Side-chain choices for a nanobody against an Imm33-like domain

A surface that sets aromatic and aliphatic side chains among charged loops poses a double problem: a binder must cover the nonpolar patch without leaving nearby polar groups stripped of water and unpaired. The site examined here, on an Imm33-like domain-containing protein from Gammaproteobacteria, is of this kind, and the binder is a 113-residue nanobody. All structures and outcomes are computed, and none is measured.

Target sequence: MTKEQILLCEKYSTEYYGIDFDQKVGIALQTLESEPLHALRHVDEKGTSGWFIWGGEFKDDSEFFQSLCGVHLHKYCPHILKYLALKPGYRIMIDRKGFEDIWFDNELIS

Starting nanobody sequence: QVQLVESGGGLVQPGRSLRLSCAASGYTRSSPAMAWYRQAPGKQRELVASIFSRDYTNYADSVKGRFTISRDNGKNTVYLQMNSLKPEDTAVYYCNVYFSDYWGQGTQVTVSS

The two are predicted to dock like this:
């Protein structure tokens, strides 16, 4: 896992900022078959990595995101794992056919 | 150490409004994902609203159109504007850094005629 994460961080010229295996992500589990996959990272805090992950359209529903320990992500969304060493402020939009749009959003950290 | 302090609760009549505030201290950061939960006596705590970027907010169906979550620019404060309050909204309201271990102590909202 770390090799792909390191290469991705090098591609985007940013430092490696991993997550601890016991940190949580917010993830919309029912949406993960929809594309594109989206992720964004808020500043990490005690217990959370700051990552929020969903597929397709964002939905205004208080039950949209579930909490998941990062160690379990490989079971639900393996395609996102290589991106999760990007530091807070990064946003990701990808699909399973090679589309990749990654950018930094200051609004997440300012 | 992060501390979250809720304020603005109280006793109000049905149909009135309250604005809750959640002040974060100990932060050097301005925009974490934030949530408001509520818990009525004998019930499980439920998510009421969350804000995880300025473009994304979520609301429980029971409060949509009546409650608005918002953020104060530059002050590490998150608000819950509660309009058209109903007796069913009676609960202790807690703010939380979304999906984290940081919780406030809660503020009581009582809606009663």
């Amino acid at each position: 896992m770390t090799k792909e994460q390191i290469l991705l961080c090098e591609k985007y010229s940013t430092e490696y900022y991993g997550i601890d295996f016991d940190q949580k992500v917010g993830i919309a589990l029912q949406t993960l078959e929809s594309e594109p996959l989206h992720a964004l990272r808020h500043v990490d805090e005690k217990g959370t990595s700051g990552w929020f992950i969903w597929g397709g359209e964002f939905k205004d529903d208080s039950e949209f995101f579930q909490s998941l320990c990062g160690v379990h992500l490989h079971k639900y969304c393996p395609h996102i794992l290589k991106y999760l060493a990007l530091k807070p402020g990064y946003r990701i939009m990808i699909d399973r056919k090679g589309f990749e749009d990654i950018w930094f959003d200051n609004e997440l950290i300012s | 150490q992060v501390q979250l302090v809720e304020s603005g609760g109280g006793l109000v009549q049905p149909g009135r409004s309250l604005r809750l505030s959640c002040a974060a201290s100990g932060y050097t950061r301005s925009s974490p994902a934030m949530a408001w939960y509520r818990q009525a006596p004998g019930k499980q705590r439920e998510l009421v609203a969350s804000i995880f970027s300025r473009d994304y907010t979520n609301y429980a169906d029971s409060v949509k159109g009546r409650f608005t979550i918002s953020r104060d620019n530059g002050k590490n404060t998150v608000y819950l504007q509660m309009n058209s309050l109903k007796p069913e909204d009676t609960a202790v309201y807690y703010c939380n850094v979304y999906f984290s271990d940081y919780w406030g102590q809660g503020t009581q909202v009582t809606v009663s005629s």

Numbering is sequential along each chain and follows no antibody scheme. The target's nonpolar patch comprises Leu40, Phe52, Trp54, Phe58 and Phe65, with His42 alongside. The nanobody's CDR2 loop lies across it and reaches the acidic loop at target Asp60 and Asp61. CDR3 spans the patch and target Glu45 and Lys46, while CDR1 meets the target's terminal Ser110. Each mutant is compared with the reference, the best design up to that point, and all mutations are in the nanobody.

The Phe52Met mutant, in CDR2, is predicted to be affinity-enhancing and becomes the reference. Methionine keeps the contacts with target Leu40, Phe52, Trp54, Phe58 and Phe65 and the backbone hydrogen bond to His42, giving up only the packing against His42. A flexible nonpolar chain may settle among these rings more easily than another rigid ring does.

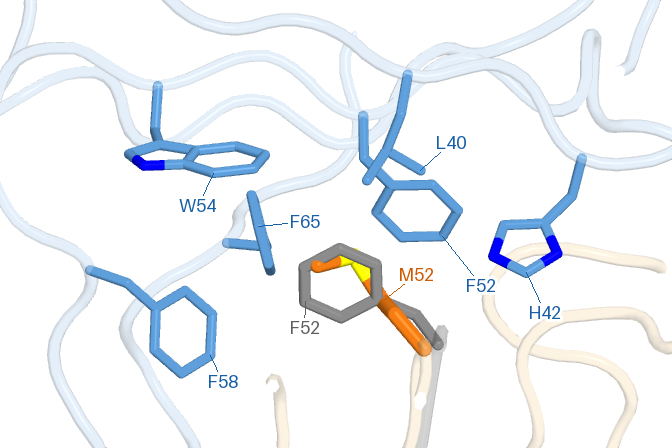
Phe52Met among target Leu40, His42, Phe52, Trp54, Phe58 and Phe65, with the old side chain gray, the new one orange and target residues blue. Only one of the repeated predictions is pictured each time, with dashes for its possible hydrogen bonds; the description keeps to bonds found in a majority of the models.

Per the model, Met52Tyr probably impairs recognition severely. Tyrosine retains the backbone bond but loses target Leu40 and Trp54, although nanobody Arg54 gains packing on target Glu107. Since phenylalanine reaches both lost residues, the added hydroxyl is the likely difficulty, through its bulk or its polarity.

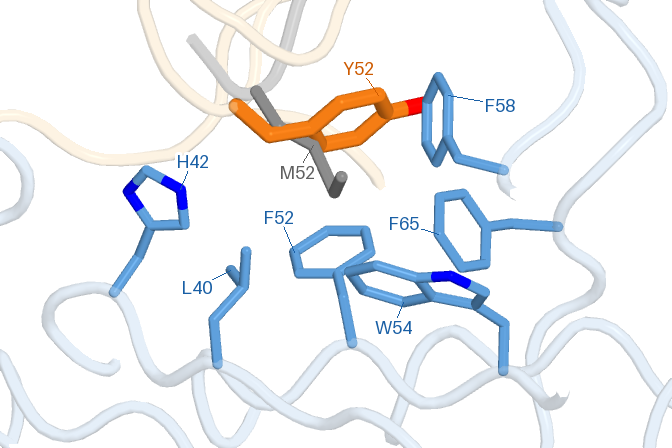
Met52Tyr beside target Leu40, His42, Phe52, Trp54, Phe58 and Phe65.

The CDR3 mutant Phe99Arg, modelled with the target, is seemingly a much weaker binder. The phenylalanine rests on target Gly26, Phe52, Phe65, Gln66 and Ser67, whereas the mutant cannot be placed reliably. Burying a charge on this uncharged surface is presumably costly.

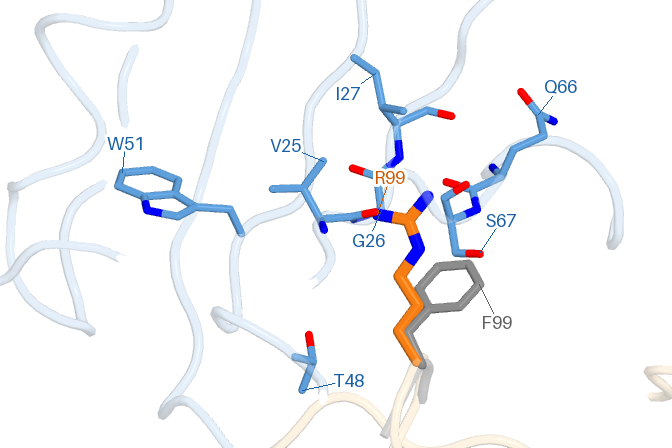
Phe99Arg, overlaid on the reference pose, near target Val25, Gly26, Thr48, Gln66 and Ser67.

Tyr27His with Asn58Phe is predicted to be strongly affinity-lowering. In CDR1, histidine stays against target Glu45 and adds a hydrogen bond to it. In CDR2, the new ring touches target Phe58, Asp60, Asp61, Phe64 and Phe65, but cannot make the asparagine's hydrogen bonds to the backbone of Lys59 and Asp61. Their loss is a plausible cause, although neither mutation is tested alone.

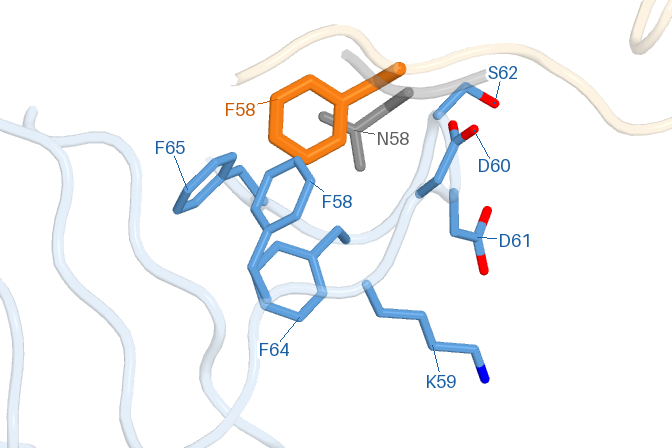
Asn58Phe against the target loop from Phe58 to Phe65.

Asn58Ser with Asp101Ile probably impairs recognition greatly, according to the model, and yields no dependable complex. Serine may be too short to bridge to the target backbone as asparagine does. Isoleucine removes a CDR3 negative charge from beside target Lys46, which Asp101 holds through packing and a backbone hydrogen bond. Either change could be responsible.

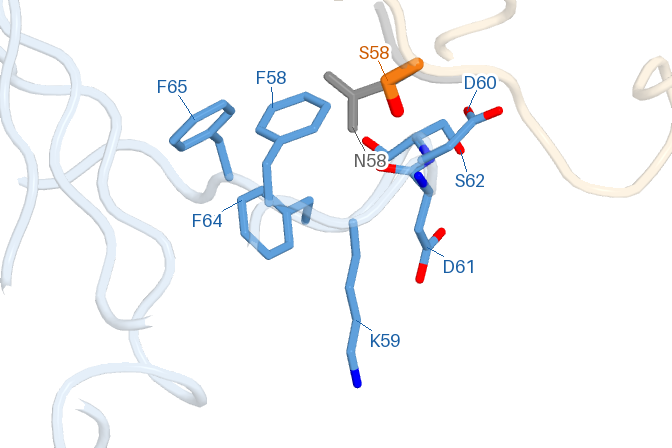
Asn58Ser, overlaid on the reference pose, beside target Phe58, Lys59, Asp60 and Asp61.

Modelled in the complex, Ser100Ala seems no different as a binder and is not retained. This CDR3 serine only grazes target Glu45, Lys46 and Thr48, and alanine packs on Lys46. Nearby contacts are reshuffled: nanobody Asp101, for example, stops packing on target Lys46 and forms a salt bridge with Lys24. The serine hydroxyl appears dispensable.

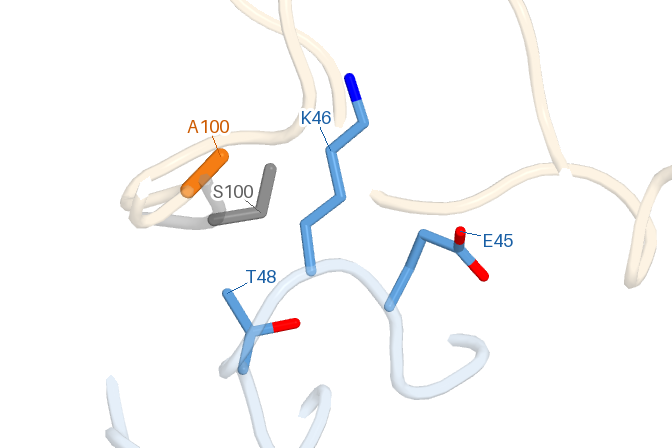
Ser100Ala near target Glu45, Lys46 and Thr48.

Ala33Leu with Asp101Tyr is classed as sharply affinity-lowering in the prediction, and no reliable binding mode emerges. Ala33, in CDR1, sits against target His42 and Phe52, where leucine may not fit, while tyrosine replaces the charge beside target Lys46 with a bulky ring. The two effects cannot be separated.

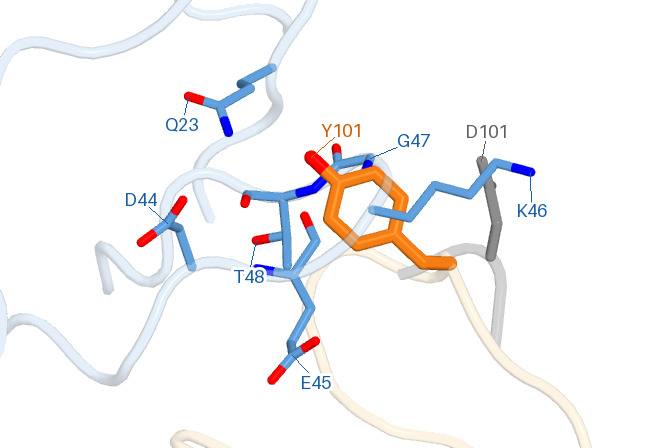
Asp101Tyr, overlaid on the reference pose, near target Asp44, Glu45, Lys46 and Thr48.

Per the model, Ala33Pro with Phe99Leu probably enhances recognition greatly, and this mutant becomes the reference. Proline keeps the contacts with target His42 and Phe52, while leucine packs only on Phe52. Nanobody Ser31 gains a backbone-to-backbone hydrogen bond with target Ser110, and Arg54 packs on target Glu107. Proline may stiffen CDR1 in a useful shape, but this pair alone cannot assign the credit.

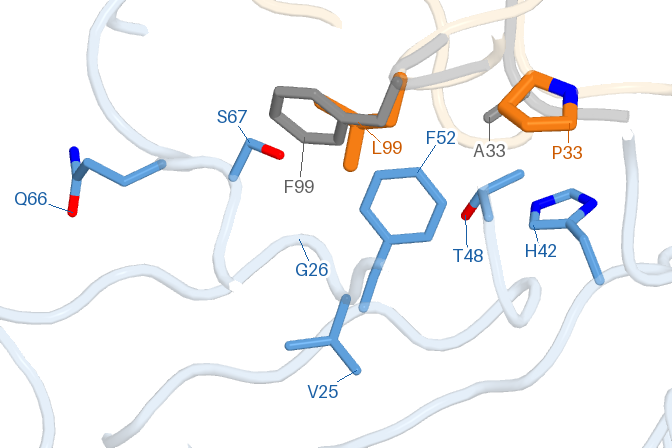
Ala33Pro and Phe99Leu with target Gly26, His42, Phe52, Gln66 and Ser67.

Ser30Thr, also in CDR1, is seemingly a stronger binder when modelled and takes over as the reference. Its own backbone bond to target Ser110 is unchanged. Nanobody Arg29 gains a hydrogen bond to the Ser110 backbone and Arg54 a salt bridge with target Asp105, while Tyr56 leaves target Leu40. The benefit looks indirect, perhaps because the branched threonine restricts the loop.

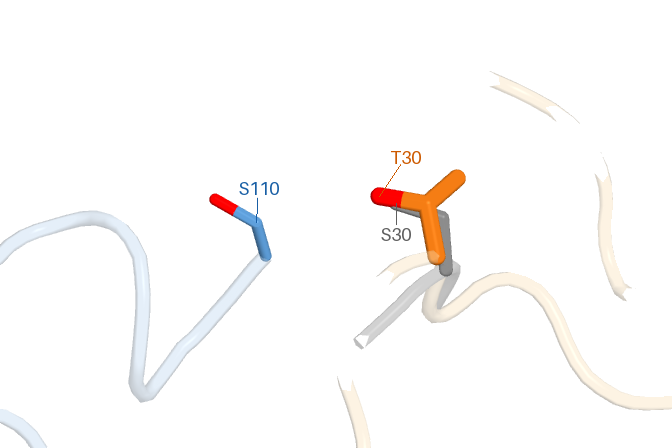
Ser30Thr beside target Ser110.

Met52Tyr, made in this new background, is predicted to be strongly affinity-lowering. Tyrosine touches target Phe58 but again loses Leu40 and Trp54, and the salt bridges from nanobody Arg54 to target Asp105 and from Asp101 to target Lys24 disappear. The repetition suggests that the mismatch belongs to the position itself.

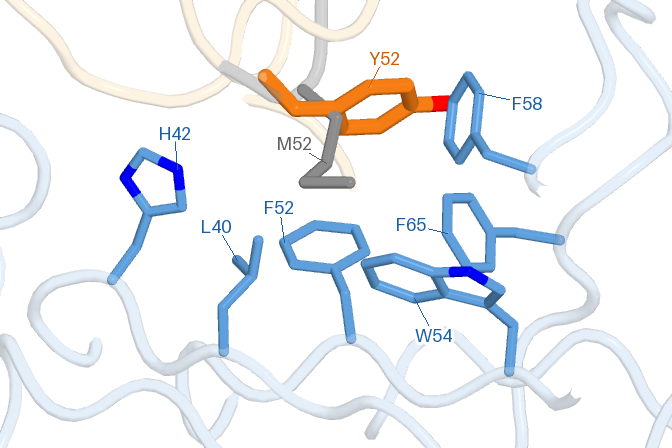
Met52Tyr with target Leu40, His42, Phe52, Trp54, Phe58 and Phe65.

The model suggests that the reversion Leu99Phe leaves recognition intact, so leucine stays. The ring keeps a backbone bond to target Lys24 and recovers Gly26, Phe65, Gln66 and Ser67, while the salt bridges to target Asp105 and Lys24 lapse. Wider coverage thus brings no net benefit. This near equivalence points to Ala33Pro as the main source of the earlier paired gain, though the background now includes Thr30.

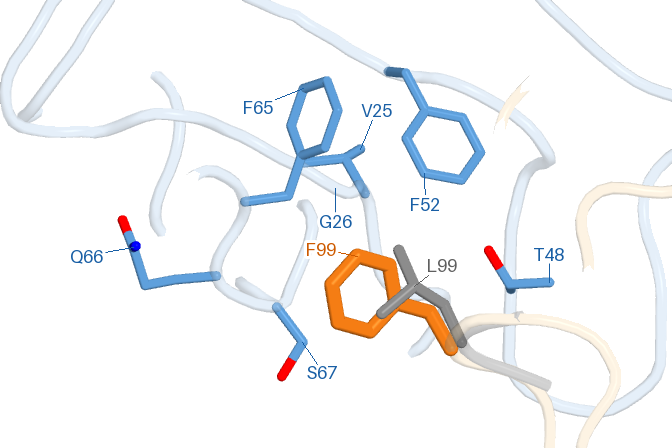
Leu99Phe against target Gly26, Phe52, Phe65, Gln66 and Ser67.

Ser100Ile, modelled with the target, appears to bind much more weakly. Isoleucine packs on target Glu45, but neighbouring nanobody Asp101 loses its salt bridge to Lys24 and both its packing and backbone bond with Lys46. As alanine is tolerated, the likely problem is a large, branched side chain displacing this stretch of CDR3.

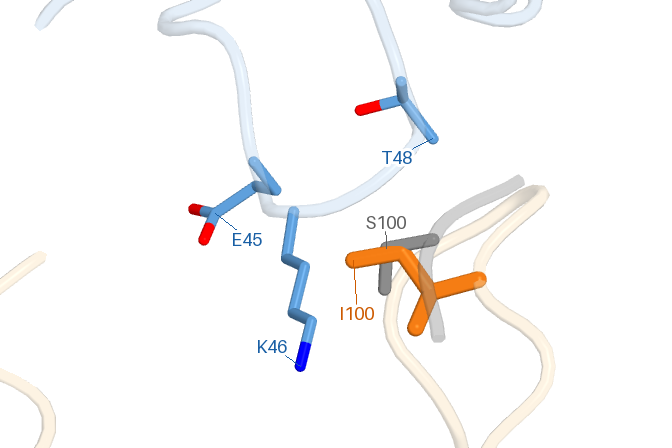
Ser100Ile near target Glu45, Lys46 and Thr48.

Pro33Met is predicted to lower affinity sharply, leaving no credible placement of the nanobody. The space against target His42 and Phe52 accepts alanine and proline but apparently not a long chain, which also fits the result for the leucine-containing pair.

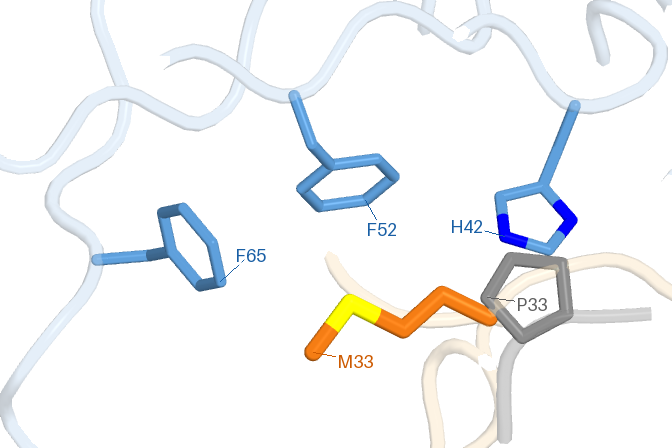
Pro33Met, shown with target His42, Phe52 and Phe65.

Per the model, Pro32Phe probably impairs recognition badly. This CDR1 proline merely brushes target His42 and Ser110, and phenylalanine finds no lasting contact. Nanobody Ser31 gains hydrogen bonds to the target's terminal backbone, but Arg29 loses its bonds to Leu108 and Ser110, and Arg54 its bridge to Asp105. Pro32 probably matters by shaping the loop.

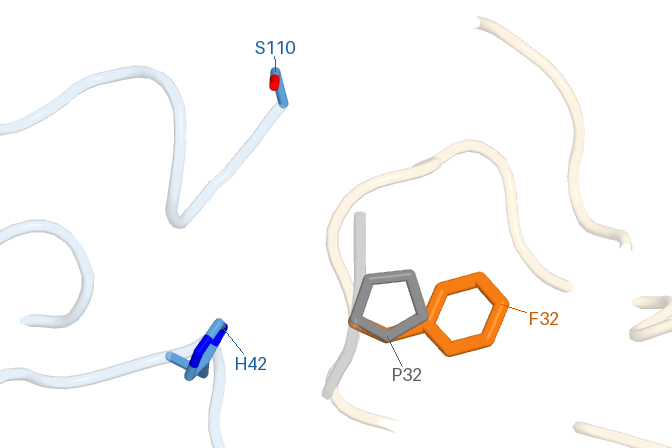
Pro32Phe near target His42 and Ser110.

In the modelled complex, the CDR2 mutant Tyr59Lys seems to bind about as well as the reference and is not kept. The backbone bonds to target Asp60 and Ser62 persist. Lysine adds a salt bridge with Asp60, while nanobody Arg54 loses its bridge to Asp105. This position seems to act mainly through its backbone.

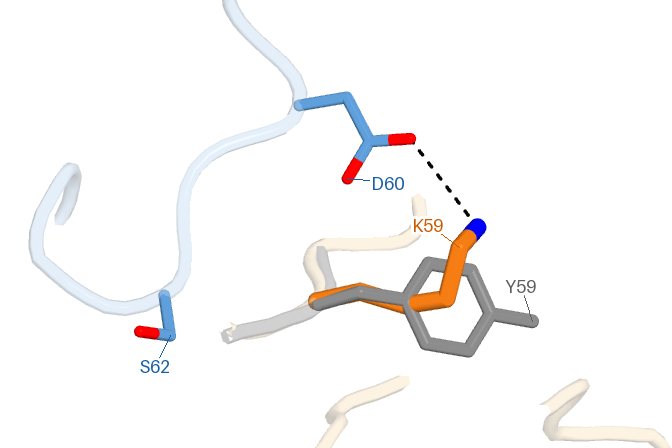
Tyr59Lys beside target Asp60 and Ser62.

Thr57Ala with Tyr102Gly is computed to be strongly affinity-lowering. Position 57, in CDR2, is marginal to the interface with either residue. Glycine at the end of CDR3 makes a backbone bond to target Lys46 but gives up the tyrosine's packing on Glu45 and Lys46. CDR1 contacts also shift, with nanobody Tyr27 and Arg29 losing their polar links to Glu45. Removal of the ring is the likelier cause, though it is not isolated.

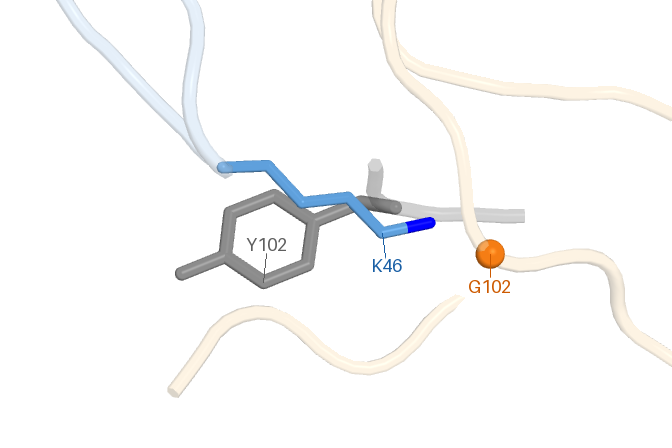
Tyr102Gly beside target Lys46, with the reference overlaid on the mutant's pose.

Met52Phe with Leu99His probably impairs recognition greatly, according to the model. Phenylalanine keeps the methionine's contacts and adds target Phe58. Histidine covers the same surface as Phe99 and trades the backbone bond to target Lys24 for one to Thr48, while nanobody Arg29 loses its bond to Ser110. The contacts do not readily explain so large a drop. Reversing the favorable Phe52Met and placing a polar ring against target aromatics may both contribute.

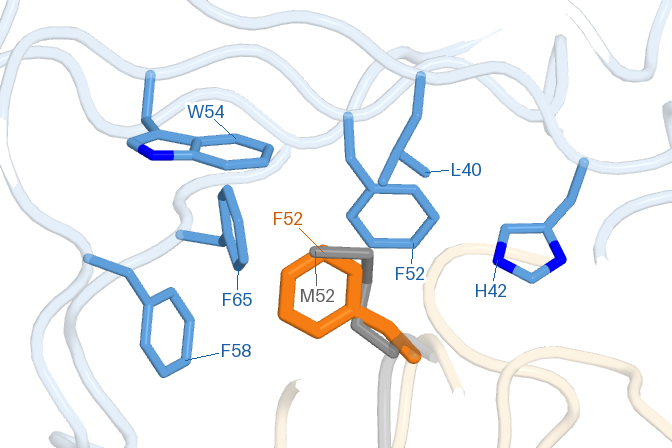
Met52Phe among target Leu40, His42, Phe52, Trp54, Phe58 and Phe65.

The best design overall carries Ser30Thr, Ala33Pro, Phe52Met and Phe99Leu. Its interface is modelled with confidence, and it is predicted to bind far better than the starting nanobody.

Final sequence: QVQLVESGGGLVQPGRSLRLSCAASGYTRTSPPMAWYRQAPGKQRELVASIMSRDYTNYADSVKGRFTISRDNGKNTVYLQMNSLKPEDTAVYYCNVYLSDYWGQGTQVTVSS

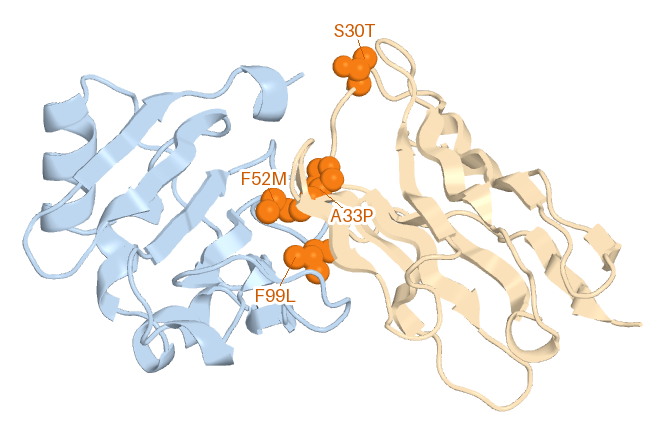
The final complex, with the target pale blue, the nanobody pale orange and side chains that differ from the start as orange spheres.

The predictions favor a close nonpolar fit over the target's aromatic patch. Nanobody position 52 does best with methionine, position 33 needs a compact residue, preferably proline, and position 99 accepts leucine or phenylalanine. CDR1 does best with Thr30 and Pro32, which appear to hold it against the target's C-terminus. Around the rim, the predictions support keeping Asn58 for its bonds to the target backbone, and Asp101 and Tyr102 beside target Lys46, although these three are changed only in paired mutants. Position 100 should stay small, whereas position 59 takes tyrosine or lysine.

The predictions disfavor tyrosine at 52, arginine and possibly histidine at 99, and bulky side chains at 32, 33 and 100. Added contacts are no guarantee of improvement on this target, which seems to reward side chains that fit the available space and leave the surrounding hydrogen bonds in place.